The target is a stress-response A/B barrel domain-containing protein from Hyphomicrobiales.

Target sequence: MTIRHVVLFDYADVPEREIQEVIAGLNALPGKIPEILDWSLTEDLGKRAGSFRYCLIAHFEDMATMERYLAHPEHEKAVARAMPILTRLAEHDHLV

Starting nanobody: QVQLVETGGGLVQPGGSLRLSCTASGFTSSESLENWVRQAPGKGLEWLSSIRTDTGKKLYADSVKGRFTISRDNAKNTLYLQMNSLQPDDTAVYFCAKFALEPNGIWTLYWGQGTQVTVSS

Modelled complex:
């Protein structure tokens, strides 16, 4: 059984360049954090009000491995760089 | 209604120190990430430091590590940023921002109005 980690987030009304810099920093994490088994970060189709703009899906061997990822210095830096442009965020983890 | 109010900005000479305060009111959740963020003239937002209100864990951007210290007074519900060894490049509007867990399970980011810090001879 592996853990699927799902994060939905929105961003503020900031220049597209700033958003893309945050996205690039997040997409660099699989190359820096070996605990990450799978990774996708995709933009919402924009069809419904209330939807979050981005969906991040990552996989981990187990909960302990995911917790090491969450505490990893590279993850903490990426989140900190993202924080100024976020407006809301939701998380969900489950077994697969 | 929720509110974040920054105080303590002003004019300071290079090498000087300043302490910023941010008082939070109206929040109902005990779980949040409180942050200091700045915006220099003509620049984007730069995250500086965070503290988790439930654990007290602190994080700092490399650019301010060793010079800036984040702290809280839980009794006053006030966030602080002690800034030492200030340089002209630290000139910016400084914001506190609170990422709070809402009852519906969504984390929401709230901002104060900001306080100006100017480092100049």
């Amino acid at each position: 059984m592996t853990i699927r980690h799902v994060v939905l987030f929105d961003y503020a009304d900031v220049p597209e360049r700033e958003i893309q810099e945050v996205i690039a920093g997040l997409n660099a994490l699989p190359g820096k954090i070996p605990e990450i088994l799978d990774w996708s970060l995709t933009e919402d189709l924009g069809k419904r009000a209330g939807s979050f703009r981005y969906c991040l899906i990552a996989h981990f061997e187990d909960m302990a491995t995911m917790e090491r990822y969450l505490a990893h210095p590279e993850h903490e830096k990426a989140v900190a760089r993202a924080m100024p442009i976020l407006t809301r965020l939701a998380e969900h983890d489950h077994l697969v | 209604q929720v509110q974040l109010v920054e105080t303590g900005g002003g004019l300071v000479q290079p090498g000087g120190s300043l302490r910023l305060s941010c008082t939070a009111s109206g929040f109902t959740s005990s779980e949040s990430l409180e942050n200091w963020v700045r915006q220099a003239p003509g620049k984007g937002l730069e995250w500086l430091s965070s503290i988790r209100t439930d654990t007290g864990k602190k994080l700092y951007a490399d650019s301010v590590k060793g010079r800036f210290t984040i702290s809280r007074d839980n009794a006053k519900n006030t966030l602080y940023l002690q800034m030492n060894s200030l340089q002209p490049d630290d000139t910016a509007v400084y914001f506190c921002a609170k990422f709070a867990l809402e009852p519906n399970g969504i984390w929401t980011l709230y901002w104060g109005q900001g306080t100006q810090v100017t480092v100049s001879s």

Every structure and binding outcome here comes from computation, not measurement.

The first variant is F99Y/I106L, both in the nanobody's CDR3. F99 rests against the target's L86 and L89, and I106 against its F52 and R88. The pair is predicted to weaken binding greatly, so the starting design stays. No reliable bound structure emerges. A tyrosine hydroxyl may be unwelcome beside two leucines, but the reshaped side chain at 106 could also be responsible.

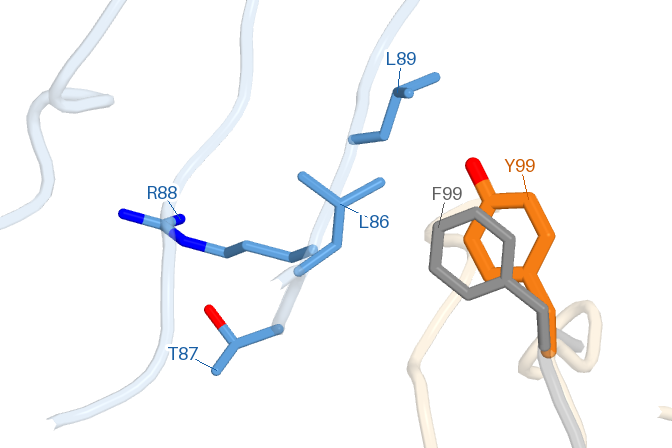
F99Y laid onto the earlier design's pose near target L86 and L89, with the old side chain gray, the new one orange and target residues blue. These views use one predicted model apiece and draw its polar contacts as dashes; the description keeps to bonds found in a majority of the models.

L59W/F99S/L109V changes F99 along with CDR2's L59, which touches target E76, and CDR3's L109, which contacts target M83, L86 and T87 and forms a backbone hydrogen bond with T87. The result is a large predicted loss, with no dependable placement of the nanobody. Serine and valine both supply less nonpolar surface, which may leave the patch around target L86 poorly covered.

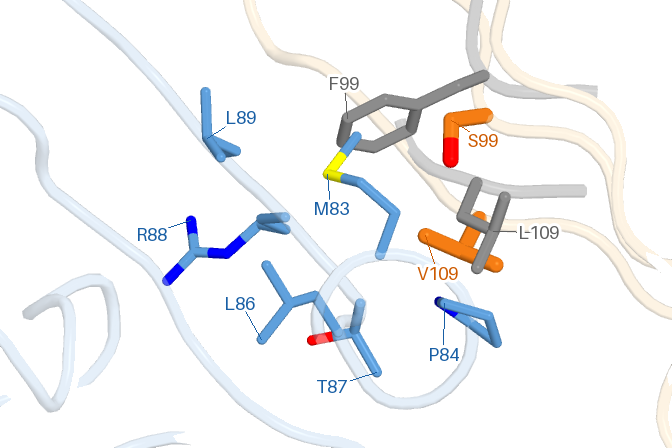
L109V and F99S beside target M83, L86, T87 and L89.

F99I/W107E/L109Y revisits 99 and 109 and adds CDR3's W107, which lies against target L89 and hydrogen-bonds to it backbone to backbone. Predicted binding is sharply reduced, and the new contacts are uncertain. Glutamate could in principle keep the backbone bond, but its charged side chain seems a poor cover for a leucine.

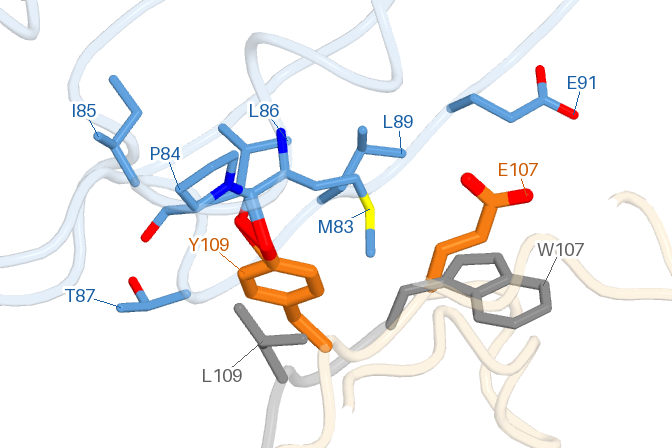
L109Y and W107E with target M83, L86, T87, L89 and E91.

N35L/L59N/I106E alters all three CDRs, where N35 meets target M83, L59 meets target E76, and I106 meets target F52 and R88. It is predicted to be strongly deleterious. One might expect the glutamate to pair with target R88, but there is no trustworthy complex to show this or to single out a harmful mutation.

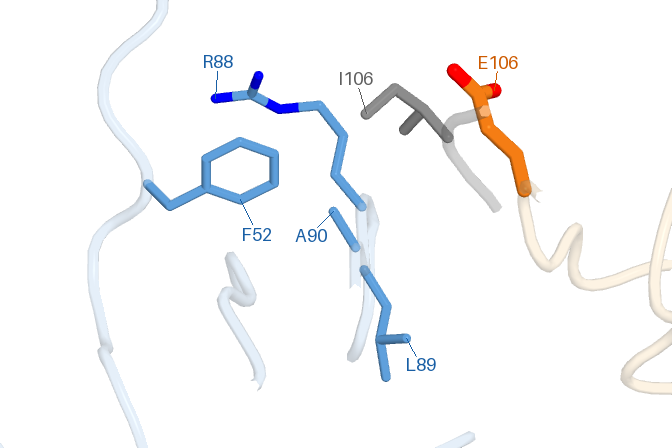
I106E near target F52 and R88.

In K57N/W107P/T108D, the original K57 in CDR2 forms a salt bridge with target E76, W107 pairs with target L89, and T108 only grazes target T87 and R88. This variant is predicted to bind far more weakly, and its pose is unresolved. Asparagine gives up the positive charge, while proline lacks a backbone NH and suits strand pairing badly, so either could contribute.

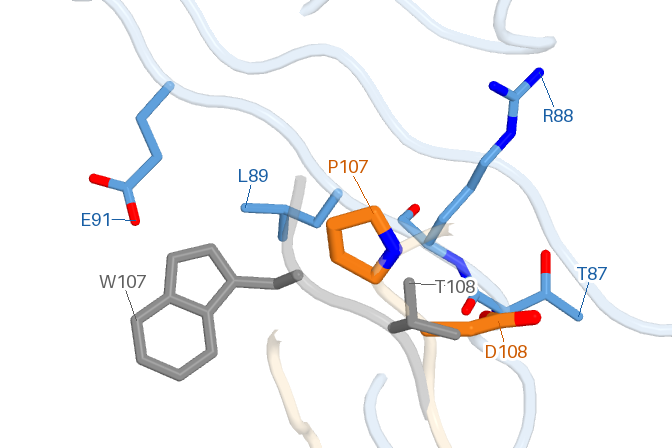
W107P and T108D overlaid on the earlier design's pose, with target T87, R88 and L89.

F99D/W107R/T108N replaces both aromatic residues that touch target L89, plus the lightly engaged T108. A large predicted loss follows, leaving the starting design in place. No convincing complex forms, plausibly because two charged groups would have to shed water to sit on a nonpolar surface.

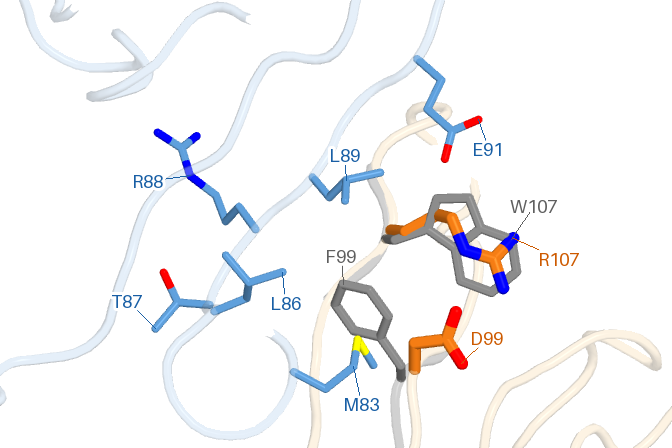
W107R and F99D around target L86, R88, L89 and E91.

I106V/T108R trims the isoleucine lying on target F52 and R88 and puts a positive charge where threonine brushes target T87 and R88. Predicted binding is reduced. V106 keeps the same partners and R108 remains at the fringe, so the contacts do not explain the drop. Repulsion from target R88 or the smaller surface of valine might.

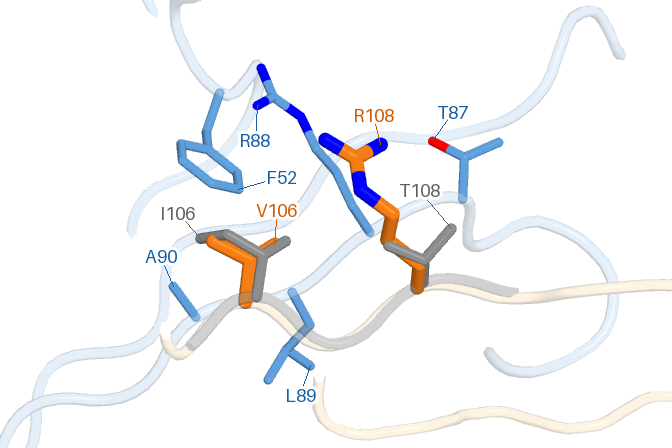
I106V and T108R next to target F52, T87 and R88.

T108E/L109M gives that same peripheral position a negative charge and swaps the leucine on target M83, L86 and T87 for methionine. It is predicted to strengthen binding greatly and becomes the best design so far. M109 retains those partners and the backbone bond to target T87, while E108 still makes only glancing contact. Elsewhere, the nanobody's L33 and F99 gain contact with target M83, and its I106 loses contact with target R88.

Flexible, unbranched methionine may let the nanobody settle more closely around target M83. Glutamate may also complement the charge of target R88, although no salt bridge appears. Neither mutation can take the credit alone, and both are carried forward.

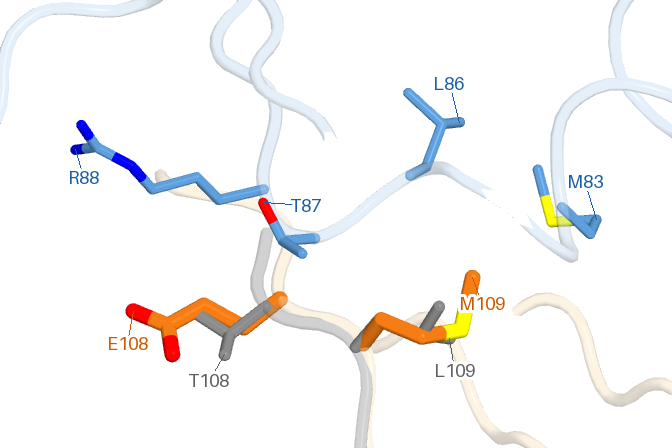
L109M and T108E against target M83, L86, T87 and R88.

On this new background, L33N/F99I/W107I changes CDR1's L33, now on target M83, together with F99, on target M83, L86 and L89, and W107, on target L89. The combination is predicted to be highly deleterious, with no credible pose. Isoleucine is nonpolar but may not fill the space of an aromatic ring, and asparagine puts a polar group where leucine met methionine.

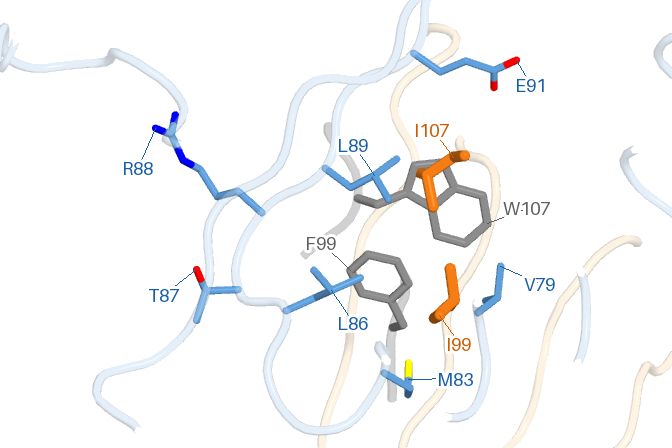
W107I and F99I with target M83, L86 and L89.

S50R/L59F/G105I enlarges three side chains. S50 in CDR2 has no consistent target contact, L59 leans on target E76, and G105 in CDR3 skims target L89. Predicted binding falls steeply, and the model cannot place the nanobody with confidence. Crowding is one possible cause, and another is that the loop needs glycine's backbone freedom.

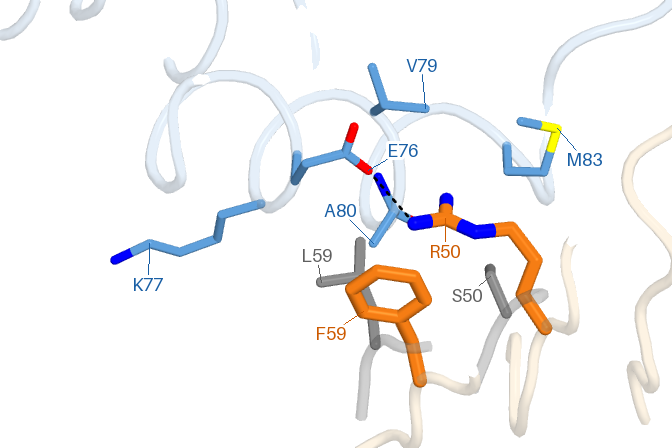
S50R and L59F near target E76, A80 and M83.

N35S/K57N shortens the asparagine touching target M83 and replaces the lysine paired with target E76. This is a predicted loss. S35 now hardly reaches target M83, N57 has no lasting contact, and the nanobody's V37 loses a contact with target P84. Both the missing salt bridge and the looser packing are plausible causes.

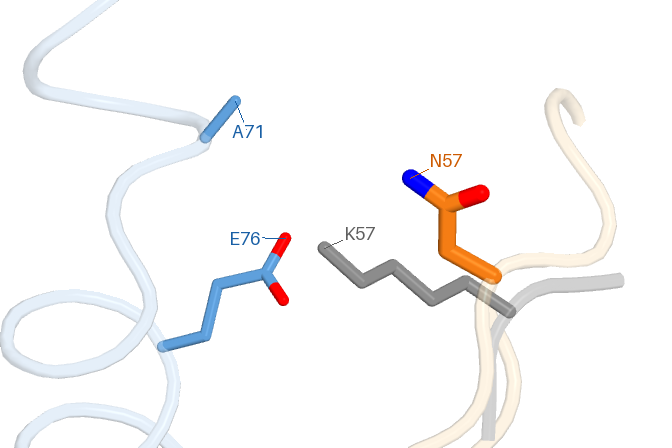
K57N with target A71 and E76.

With N35T/L59F, the affected contacts are again those with target M83 and E76, respectively. The variant is predicted to bind much more weakly than the best design so far. T35 makes only marginal contact with target M83, whereas F59 still lies on target E76. Like serine, threonine may be too short at 35, though a poor fit of the phenyl ring cannot be excluded.

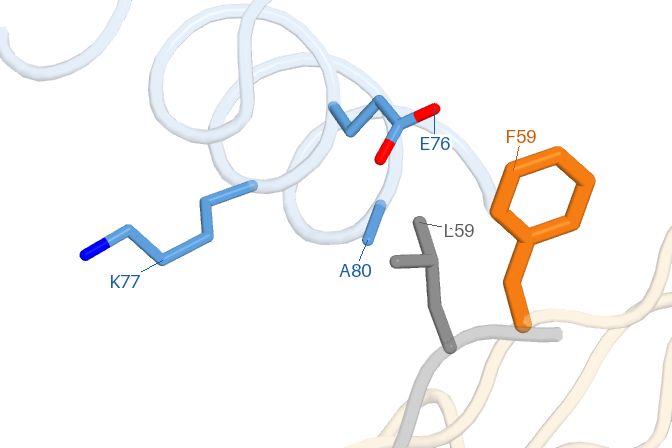
L59F beside target E76, K77 and A80.

F99T/E108Q replaces the ring spanning target M83, L86 and L89 and neutralizes the glutamate near target T87 and R88. Predicted binding is greatly reduced, and no reliable contacts can be read. Threonine probably cannot span the same nonpolar patch, but the charge change may matter too.

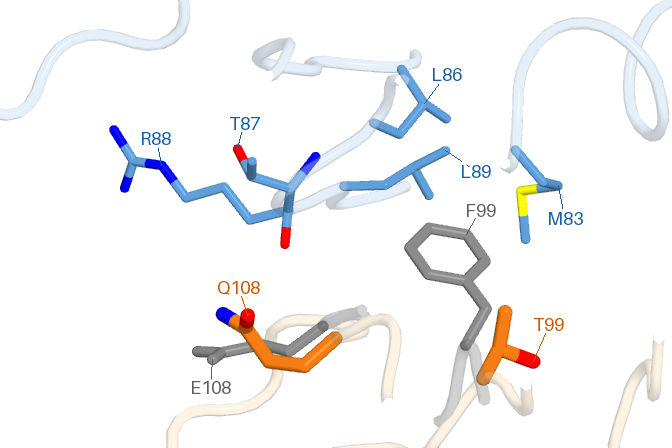
F99T and E108Q with target M83, L86, R88 and L89.

F99D/G105V/W107D changes three CDR3 neighbors of target L89: the two aromatics pressed against it and the glycine that just reaches it. The predicted loss is large, and the binding geometry is left undefined. Burying two carboxylates against nonpolar side chains would likely be costly, and valine may constrain the loop.

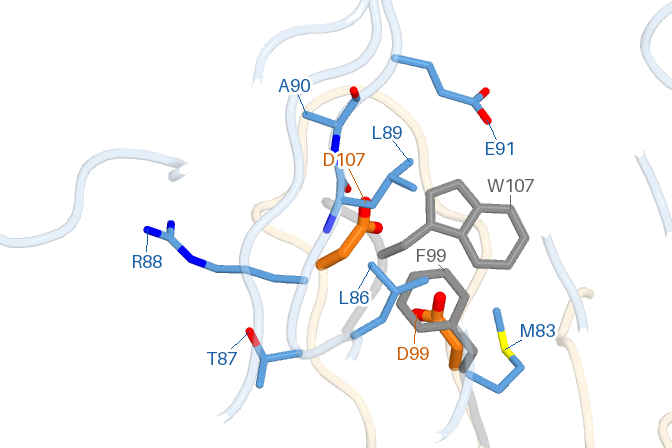
F99D and W107D placed on the earlier design's pose, near target M83, L86 and L89.

L33Y/N35R/L59P substitutes both CDR1 residues on target M83 and the leucine on target E76. It is predicted to weaken binding severely. Without a dependable pose the reason is conjecture, but tyrosine and arginine may overfill the space around target M83, and proline may distort the CDR2 backbone.

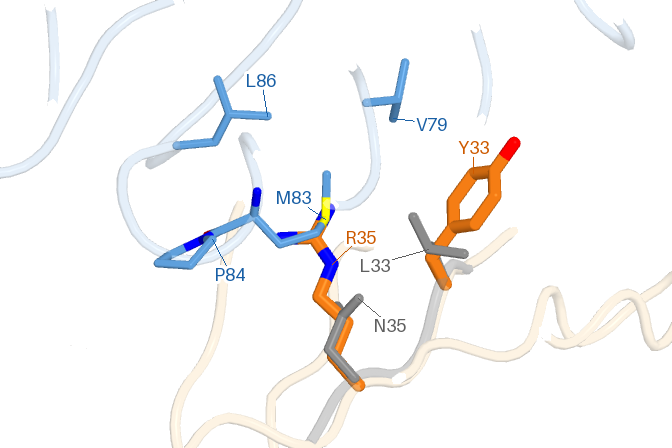
N35R and L33Y superimposed on the earlier design's pose, with target V79, M83 and P84.

S32A/L33I/K57R changes a CDR1 serine with no regular target contact, the leucine on target M83 and the lysine bridging to target E76. Predicted binding is improved, making this the best design so far. A32 remains out of steady contact, I33 stays on target M83, and R57 keeps the salt bridge while also packing against target E76. Arginine's broad charged group offers a plausible explanation, although its effect is not separated from those of the CDR1 mutations.

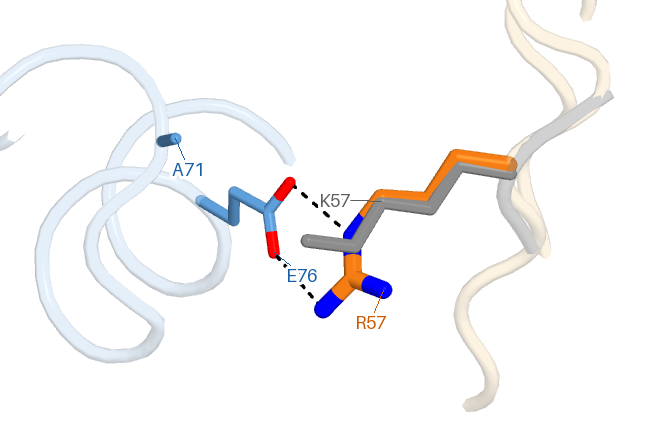
K57R with target A71 and E76.

That variant is the best overall. It carries S32A/L33I/K57R/T108E/L109M, has a confidently modelled interface, and is predicted to bind far more tightly than the starting nanobody.

Final sequence: QVQLVETGGGLVQPGGSLRLSCTASGFTSSEAIENWVRQAPGKGLEWLSSIRTDTGRKLYADSVKGRFTISRDNAKNTLYLQMNSLQPDDTAVYFCAKFALEPNGIWEMYWGQGTQVTVSS

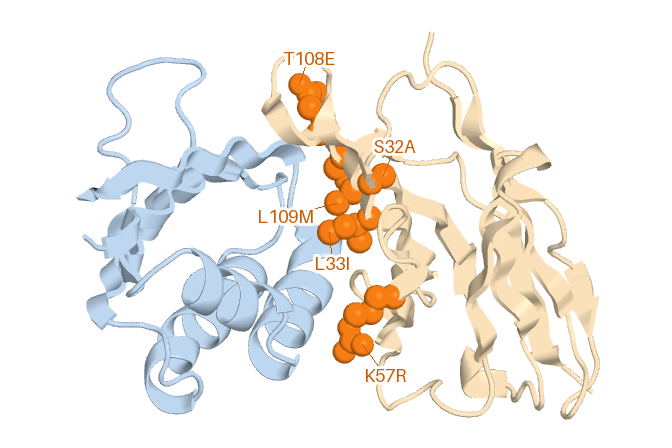
The whole final complex, with the target pale blue, the nanobody pale orange and side chains that differ from the start as orange spheres.

For this target, the predictions favor a close, mostly nonpolar fit around its M83, P84, L86 and L89. The nanobody surrounds target M83 with I33, N35, W47, F99 and M109, and covers target P84 with the framework residues L45, W47 and W111, which were never varied. Its W107 and M109 make backbone hydrogen bonds to the target strand at L89 and T87, while R57 and L59 meet the target helix at E76.

The favored side chains on the binder are aliphatic at 33, asparagine at 35, long and positive at 57, leucine at 59, phenylalanine at 99 and tryptophan at 107, with glutamate at 108 and methionine at 109 supported as a pair. The predictions argue against replacing either CDR3 aromatic at 99 or 107, shortening 35, removing the charge at 57, adding bulk at 50 or 105, or putting proline at 59 or 107. Since every variant combines mutations, these are trends across combinations rather than isolated effects.